The target is the bacterial cobalamin biosynthesis protein CbiX.

Target sequence: MSRETIILLGHGSRRIEANDILRSIVKIIKPKFPDEYMECAFLEFAEPNINDALENAVAGGSNLIYVIPYFLYSGNHVSRDIPNILKKFSVKYPNVNIKYGDYLGIDEKLSELAIERIMAVKRPSSRG

Starting nanobody, numbered sequentially rather than by an antibody scheme: QVQLVETGGGLVQPGGSLRLSCTASGFTFSDYYMNWVRQAPGKGLEWLSLISPSGSSTSYADSVKGRFTISRDNAKNTLYLQMNSLQPDDTAVYFCARLDADSENRVLTFRWHWGQGTQVTVSS

Modelled complex:
């Protein structure tokens, strides 16, 4: 039976707390994908980096890898740097398939969360 | 529909030479980078060589550099691999291959297309 791996990919930060947010997001999402392996990875400043995560997936027996950019916007990383990394990896491992998903972008789920944050900050203090 | 058909394999003695061909159909051959890949018995796939659409740029794995030469004839939709100084370690099935980055529904898929391969056996 072939294995599939899902990688949520963030930029990474020198601040450990920021990176732990993505790790926590993966823990929340993971139960929704019980048949796949799932992990996070980072372009810079945090482990695992994207190359290590891809290598780990192959070493674990994955022949299909999904890479989801956990980015709000499409800059050079999303549009150029990540696709170039994935193409190089596909050359290195010809029997591994890679699919690169869309960034988070514009979505009603994100705007609904922003509305919740707006309403919370506008709410009067309950201290009375 | 992408079709790649490899020919030219066979039995050759160590130190010998062999020329593989790959005929392409179902796409505009001259628009694509093309590759050779091999699989030795009981081993994984090993990338060997890459050639640009025009044929002006080539790249080789260290294991074959200096012994193998990739070339193409875009008028004949044919990819070639000239293999010299063959050794028993070169025994493998050789595949002609195209790597694509196909964009569909905002998903970018890196997909290989290859033929059935041609057997090369180097043995005394």
């Amino acid at each position: 039976m072939s294995r599939e791996t899902i990688i949520l990919l963030g930029h990474g930060s020198r601040r450990i707390e920021a990176n732990d947010i993505l790790r926590s997001i993966v823990k929340i999402i993971k139960p929704k994908f019980p048949d796949e392996y799932m992990e996070c990875a980072f372009l810079e400043f945090a482990e695992p980096n994207i190359n290590d995560a891809l290598e780990n997936a192959v070493a674990g027996g994955s022949n299909l890898i999904y890479v989801i950019p956990y980015f709000l916007y499409s800059g050079n990383h999303v549009s150029r740097d990540i696709p170039n990394i994935l193409k190089k990896f596909s050359v290195k491992y010809p029997n591994v398939n890679i699919k690169y998903g869309d960034y988070l972008g514009i979505d009603e789920k994100l705007s609904e969360l922003a509305i919740e944050r707006i309403m919370a900050v506008k709410r009067p203090s309950s201290r009375g | 529909q992408v079709q790649l058909v490899e020919t030219g394999g066979g039995l050759v003695q160590p130190g010998g030479s062999l020329r593989l061909s790959c005929t392409a159909s179902g796409f505009t051959f001259s628009d694509y980078y093309m590759n050779w890949v091999r699989q030795a018995p009981g081993k994984g796939l090993e990338w060997l060589s890459l050639i640009s659409p025009s044929g002006s740029s080539t790249s080789y794995a260290d294991s074959v550099k200096g012994r193998f030469t990739i070339s193409r004839d875009n008028a004949k939709n044919t990819l070639y691999l000239q293999m010299n100084s063959l050794q028993p370690d070169d025994t493998a099935v050789y595949f002609c291959a195209r790597l694509d980055a196909d964009s569909e529904n905002r998903v970018l898929t890196f997909r290989w297309h290859w033929g059935q391969g041609t057997q090369v056996t180097v043995s005394s």

All structures and outcomes here are computed predictions, and none has been tested experimentally.

The first variant changes the binder's leucine 99 to tyrosine and leucine 108 to phenylalanine, both in CDR3. Leu99 rests on target Ser90, while Leu108 contacts target Pro83 and Tyr100 and forms a backbone hydrogen bond with the latter. Predicted binding strength is lower than for the starting design, which remains the template for further changes. The variant has no reliable pose, and neither change can be singled out.

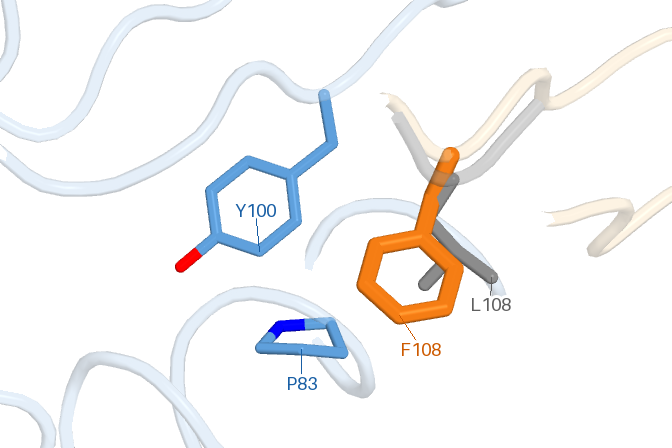
Leucine 108 to phenylalanine, with the old side chain gray, the new one orange, and target Pro83 and Tyr100 blue. In every panel, a dashed line is a polar contact in that particular model; a bond that most other predictions lack is treated as absent in the text.

In CDR1, tyrosine 33 to aspartate replaces a residue with no steady target contact. Against the template, this variant is predicted to bind tighter, and it becomes the new template. Asp33 makes no steady contact either, so the contacts leave the gain unexplained.

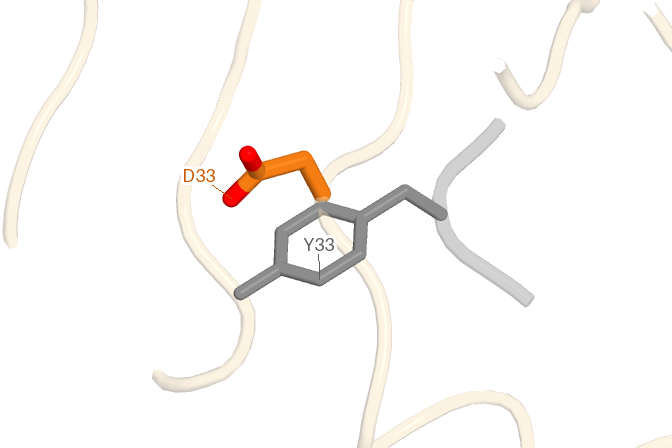
Tyrosine 33 to aspartate, with no target residue close enough to draw.

Arginine 106 to serine and tryptophan 112 to histidine come together in CDR3. Arg106 forms a salt bridge with target Asp102, and Trp112 lies against target Val91 and Pro94. Of the two designs, the better predicted binder is the template. The variant cannot be placed confidently, and either change could be responsible.

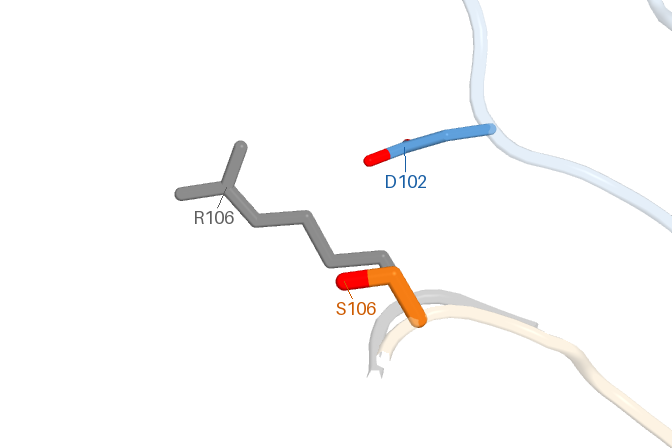
Arginine 106 to serine, beside target Asp102.

Glutamate 104 to arginine reverses a CDR3 charge that has no consistent partner on the target. The computed effect on binding is favorable, and the change is carried forward. Arg104 also lacks a partner, while binder Phe110 loses its contacts with target Pro83 and Ile98, including a backbone hydrogen bond. The contacts do not account for the improvement.

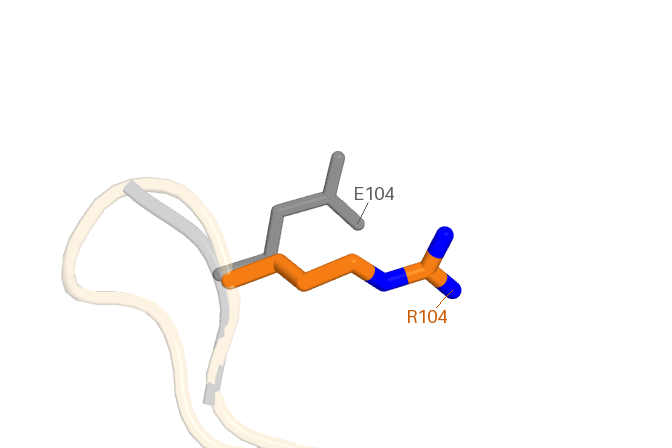
Glutamate 104 to arginine, with no target residue in drawing range.

Aspartate 33 to alanine removes a carboxylate that, in the current template, just grazes target Lys87. The predicted consequence is greatly weakened binding. Ala33 has no steady contact, and binder Leu50 leaves target Val91. Aspartate outranks both tyrosine and alanine, which suggests that attraction to the lysine matters more than small size.

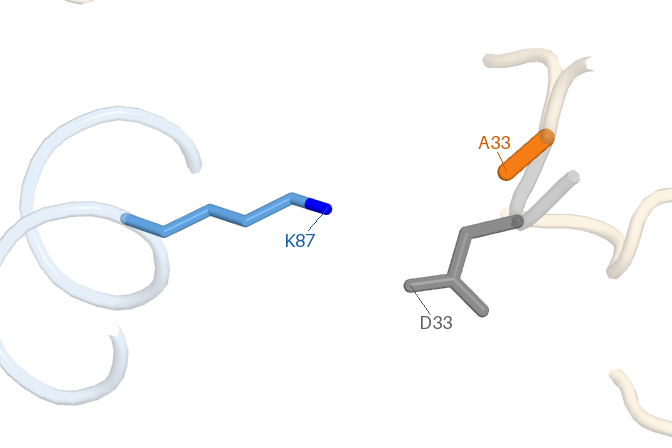
Aspartate 33 to alanine, near target Lys87.

Leucine 108 to glutamine makes the side chain against target Pro83 and Tyr100 polar. This variant should bind far less tightly than the template. No dependable pose emerges, plausibly because an amide is costly to bury against those two rings.

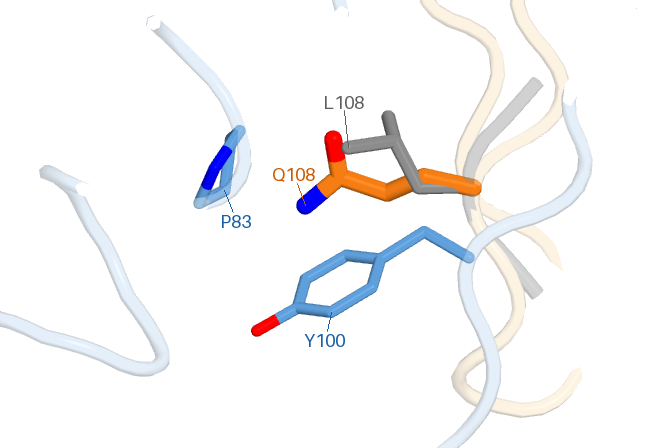
Leucine 108 to glutamine, with target Pro83 and Tyr100.

Phenylalanine 110 to methionine replaces the CDR3 ring lying on Leu86, Lys87 and Ser90 of a target helix. Modelled binding strength is far lower than for the template. The variant's position on the target is uncertain, but a flexible chain probably cannot replace the broad, rigid face of the ring.

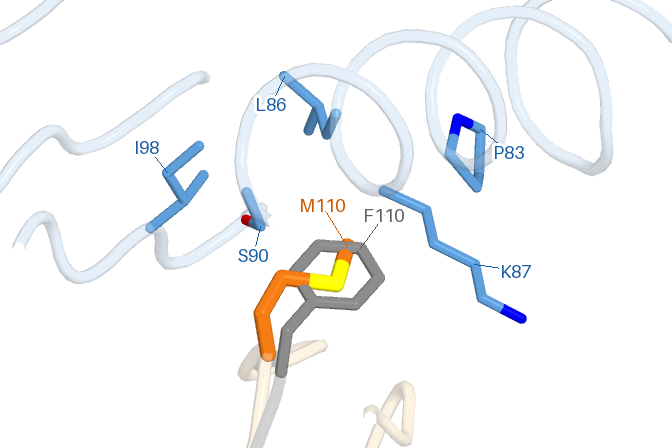
Phenylalanine 110 to methionine, among target Pro83, Leu86, Lys87, Ser90 and Ile98.

The next variant changes the binder's aspartate 102 to valine and arginine 111 to glutamate, at CDR3 positions without steady target contacts. Compared with the template, it is expected to bind tighter, and both changes are kept. Neither new residue engages the target, but binder Phe110 regains its packing against target Ile98. The benefit may come through loop shape, and it cannot be assigned to either change.

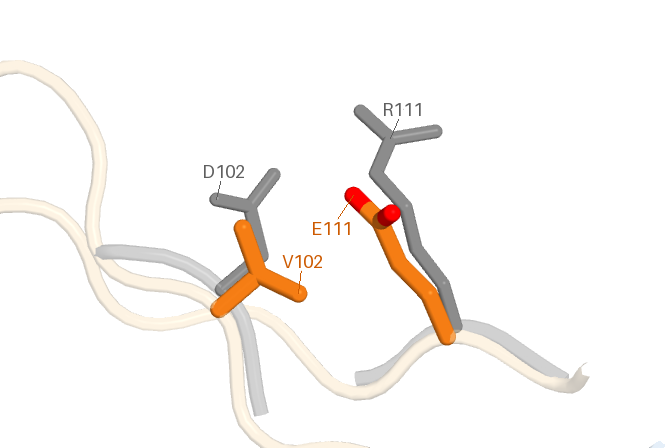
Binder aspartate 102 to valine and arginine 111 to glutamate, with no target residue near enough to show.

Valine 107 to isoleucine enlarges a CDR3 residue that brushes target Lys99 and Tyr100. Neither design is clearly the better predicted binder, so the template keeps valine. Isoleucine touches the same residues just as lightly, and its extra carbon appears to add little.

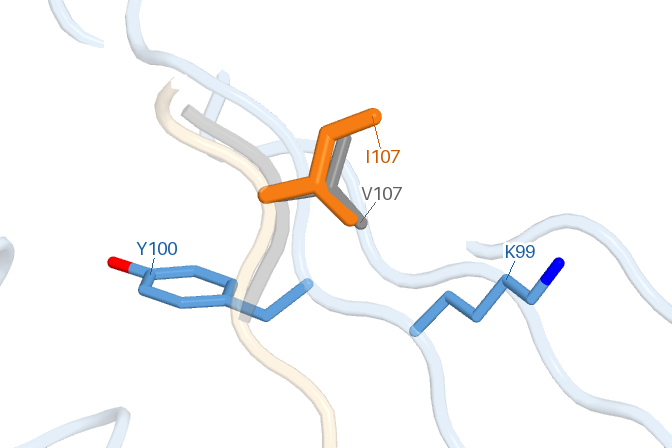
Valine 107 to isoleucine, near target Lys99 and Tyr100.

Threonine 109 to valine is paired with phenylalanine 110 to histidine. Thr109, also in CDR3, leans on target Lys99, and Phe110 covers target Leu86, Lys87, Ser90 and Ile98. The predicted effect on binding is unfavorable. Val109 keeps its contact, while His110 gains a hydrogen bond to target Ser90 but loses Ile98. A smaller, more polar ring may suit this patch less well, though the two changes are not separated.

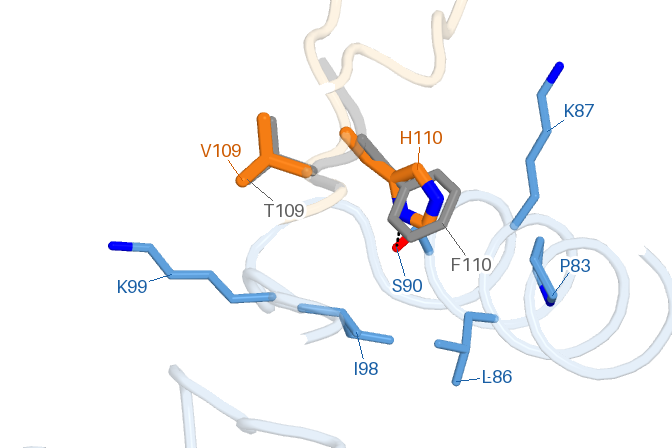
Phenylalanine 110 to histidine and threonine 109 to valine, with target Leu86, Lys87, Ser90, Ile98 and Lys99.

Valine 107 to leucine returns to the binder residue skimming target Lys99 and Tyr100. The modelled consequence is weakened binding. Leu107 sits more firmly on target Lys99, so its contacts do not explain the loss. Valine and isoleucine both branch at the beta carbon, which may help keep this backbone extended.

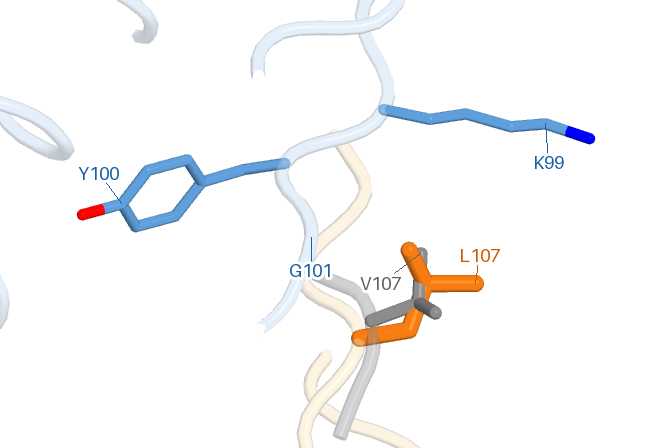
Valine 107 to leucine, alongside target Lys99, Tyr100 and Gly101.

Another variant combines leucine 99 to aspartate with threonine 109 to valine. Binder Leu99 now spans target Lys87, Ser90 and Val91, and Thr109 meets target Lys99. The variant should bind much less tightly than the template. Asp99 forms a salt bridge with target Lys87 but gives up Ser90 and Val91, and Val109 makes only glancing contacts. Binder Val37 and Phe110 gain contacts, while Leu45, Trp47 and Leu50 lose some. Lost nonpolar packing probably outweighs the ion pair, although Val109 may contribute.

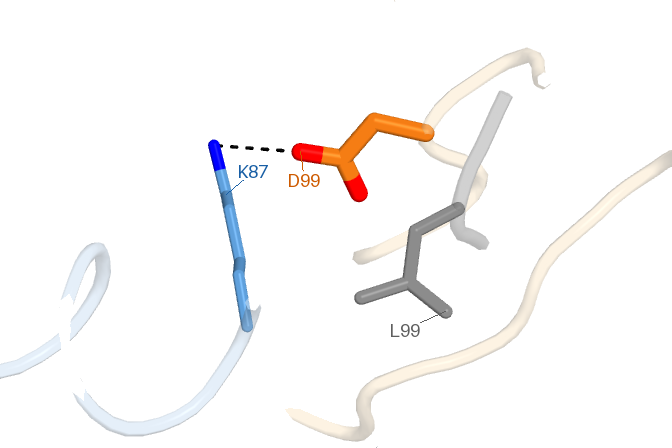
Leucine 99 to aspartate near target Lys87, with the old binder laid onto the new pose.

Arginine 106 to serine, this time alone, removes the charge paired with target Asp102. Predicted binding strength is about level with the template, which stays unchanged. Ser106 still touches the aspartate without a salt bridge, so that bridge seems dispensable. This points to His112 as the likelier cause of the earlier paired loss, though the template differed then.

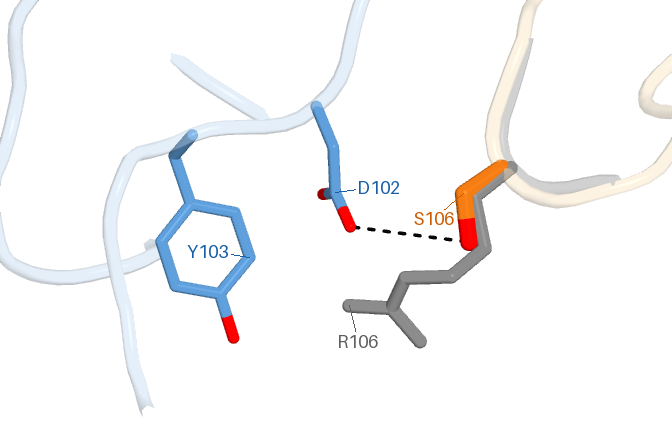
Arginine 106 to serine, with target Asp102 and Tyr103.

Leucine 108 to isoleucine and tryptophan 112 to methionine alter the binder's contacts with target Pro83 and Tyr100, and with target Val91 and Pro94, respectively. Against the template, predicted binding is far weaker. Ile108 holds its packing and backbone bond with target Tyr100 but loses Pro83, and Met112 only skims target Ser90 and Pro94. Poorer fit at either site could explain the drop.

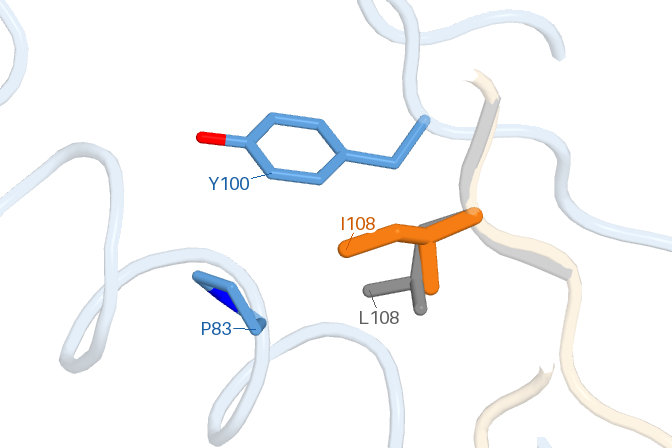
Leucine 108 to isoleucine, beside target Pro83 and Tyr100.

Leucine 99 to tyrosine, now on its own, enlarges the side chain over target Lys87, Ser90 and Val91. The better predicted binder is the template, by a wide margin. Tyr99 keeps those contacts and adds hydrogen bonds to target Lys87 and Ser90, but binder Phe110 loses touch with that serine. The bulkier ring may crowd its neighbor.

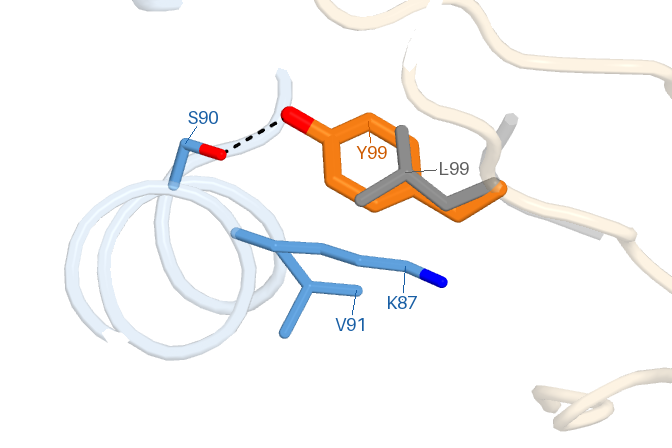
Leucine 99 to tyrosine, with target Lys87, Ser90 and Val91.

Leucine 50 to valine, in CDR2, accompanies leucine 99 to isoleucine. Both leucines touch target Val91, and Leu99 also reaches target Lys87 and Ser90. The computed effect on binding is unfavorable. Ile99 retains its partners, whereas Val50 has no steady contact. Shorter reach at position 50 is a plausible cause, but the change is not isolated.

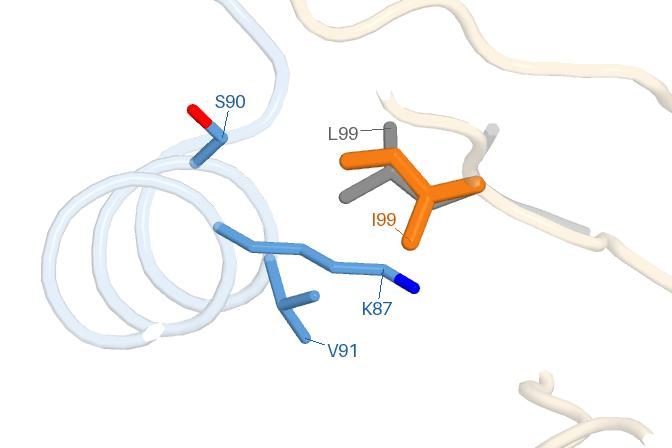
Leucine 99 to isoleucine, with target Lys87, Ser90 and Val91.

Leucine 108 to alanine trims the side chain on target Pro83 and Tyr100, while tryptophan 112 to glutamine replaces the ring on target Val91 and Pro94. The expected consequence is weakened binding. Ala108 keeps target Tyr100 but not Pro83, and Gln112 trades packing for a hydrogen bond to the backbone of target Ser90. The pose shifts, rearranging framework contacts and adding a backbone bond between binder Arg106 and target Asp102, which may partly offset the lost packing.

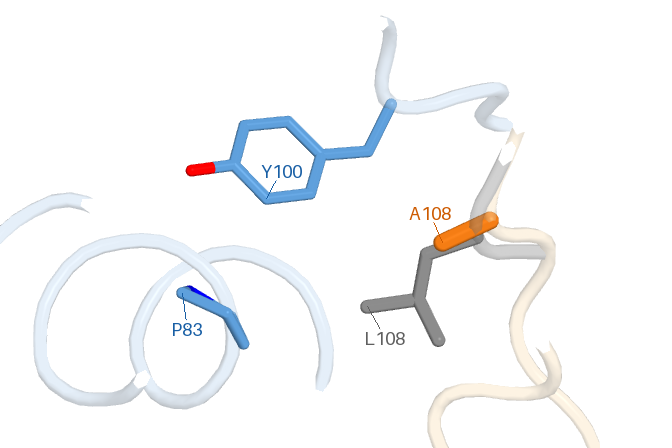
Leucine 108 to alanine, near target Pro83 and Tyr100.

Threonine 109 to alanine shortens the side chain resting on target Lys99. This variant should bind about as well as the template, which is retained. Ala109 only brushes target Ile98 and Lys99, suggesting that the threonine's packing contributes little.

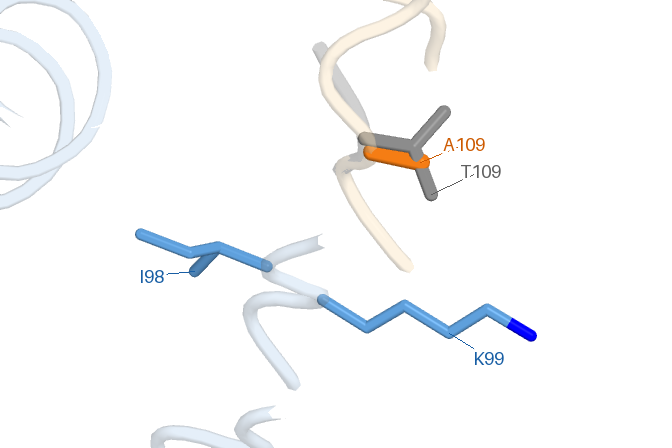
Threonine 109 to alanine, beside target Ile98 and Lys99.

The best design overall carries tyrosine 33 to aspartate, aspartate 102 to valine, glutamate 104 to arginine and arginine 111 to glutamate. It is predicted to bind far better than the start, with a confidently modelled interface.

Final sequence: QVQLVETGGGLVQPGGSLRLSCTASGFTFSDYDMNWVRQAPGKGLEWLSLISPSGSSTSYADSVKGRFTISRDNAKNTLYLQMNSLQPDDTAVYFCARLDAVSRNRVLTFEWHWGQGTQVTVSS

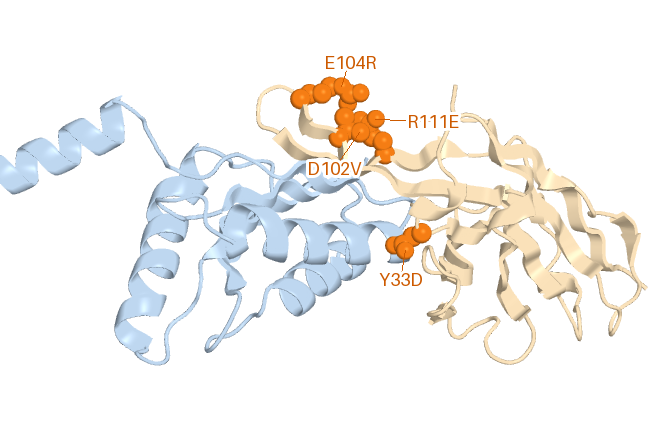
The final complex, with the target pale blue, the binder pale orange, and side chains that differ from the start as orange spheres.

The predictions favor a binder that lays closely fitting nonpolar side chains over the target's Pro83 to Val91 helix, Pro94 and the Ile98 to Tyr100 strand. In CDR3, that means leucine at 99, phenylalanine at 110 and leucine at 108, whose backbone bonds to target Tyr100. Binder Trp112 and Leu50 also appear preferred, although that evidence comes from paired changes. Framework Leu45 and Trp47 complete the interface around target Val91, Pro94 and Asn95.

Around this core, the predictions favor aspartate at binder position 33 near target Lys87, and valine or isoleucine over leucine at 107. Binder Arg104 and the Val102 and Glu111 pair help without steady contacts, while position 106 tolerates serine and 109 alanine. Variants that put polar, smaller or bulkier side chains into the nonpolar core are predicted to fare worse, even when they add a hydrogen bond or salt bridge.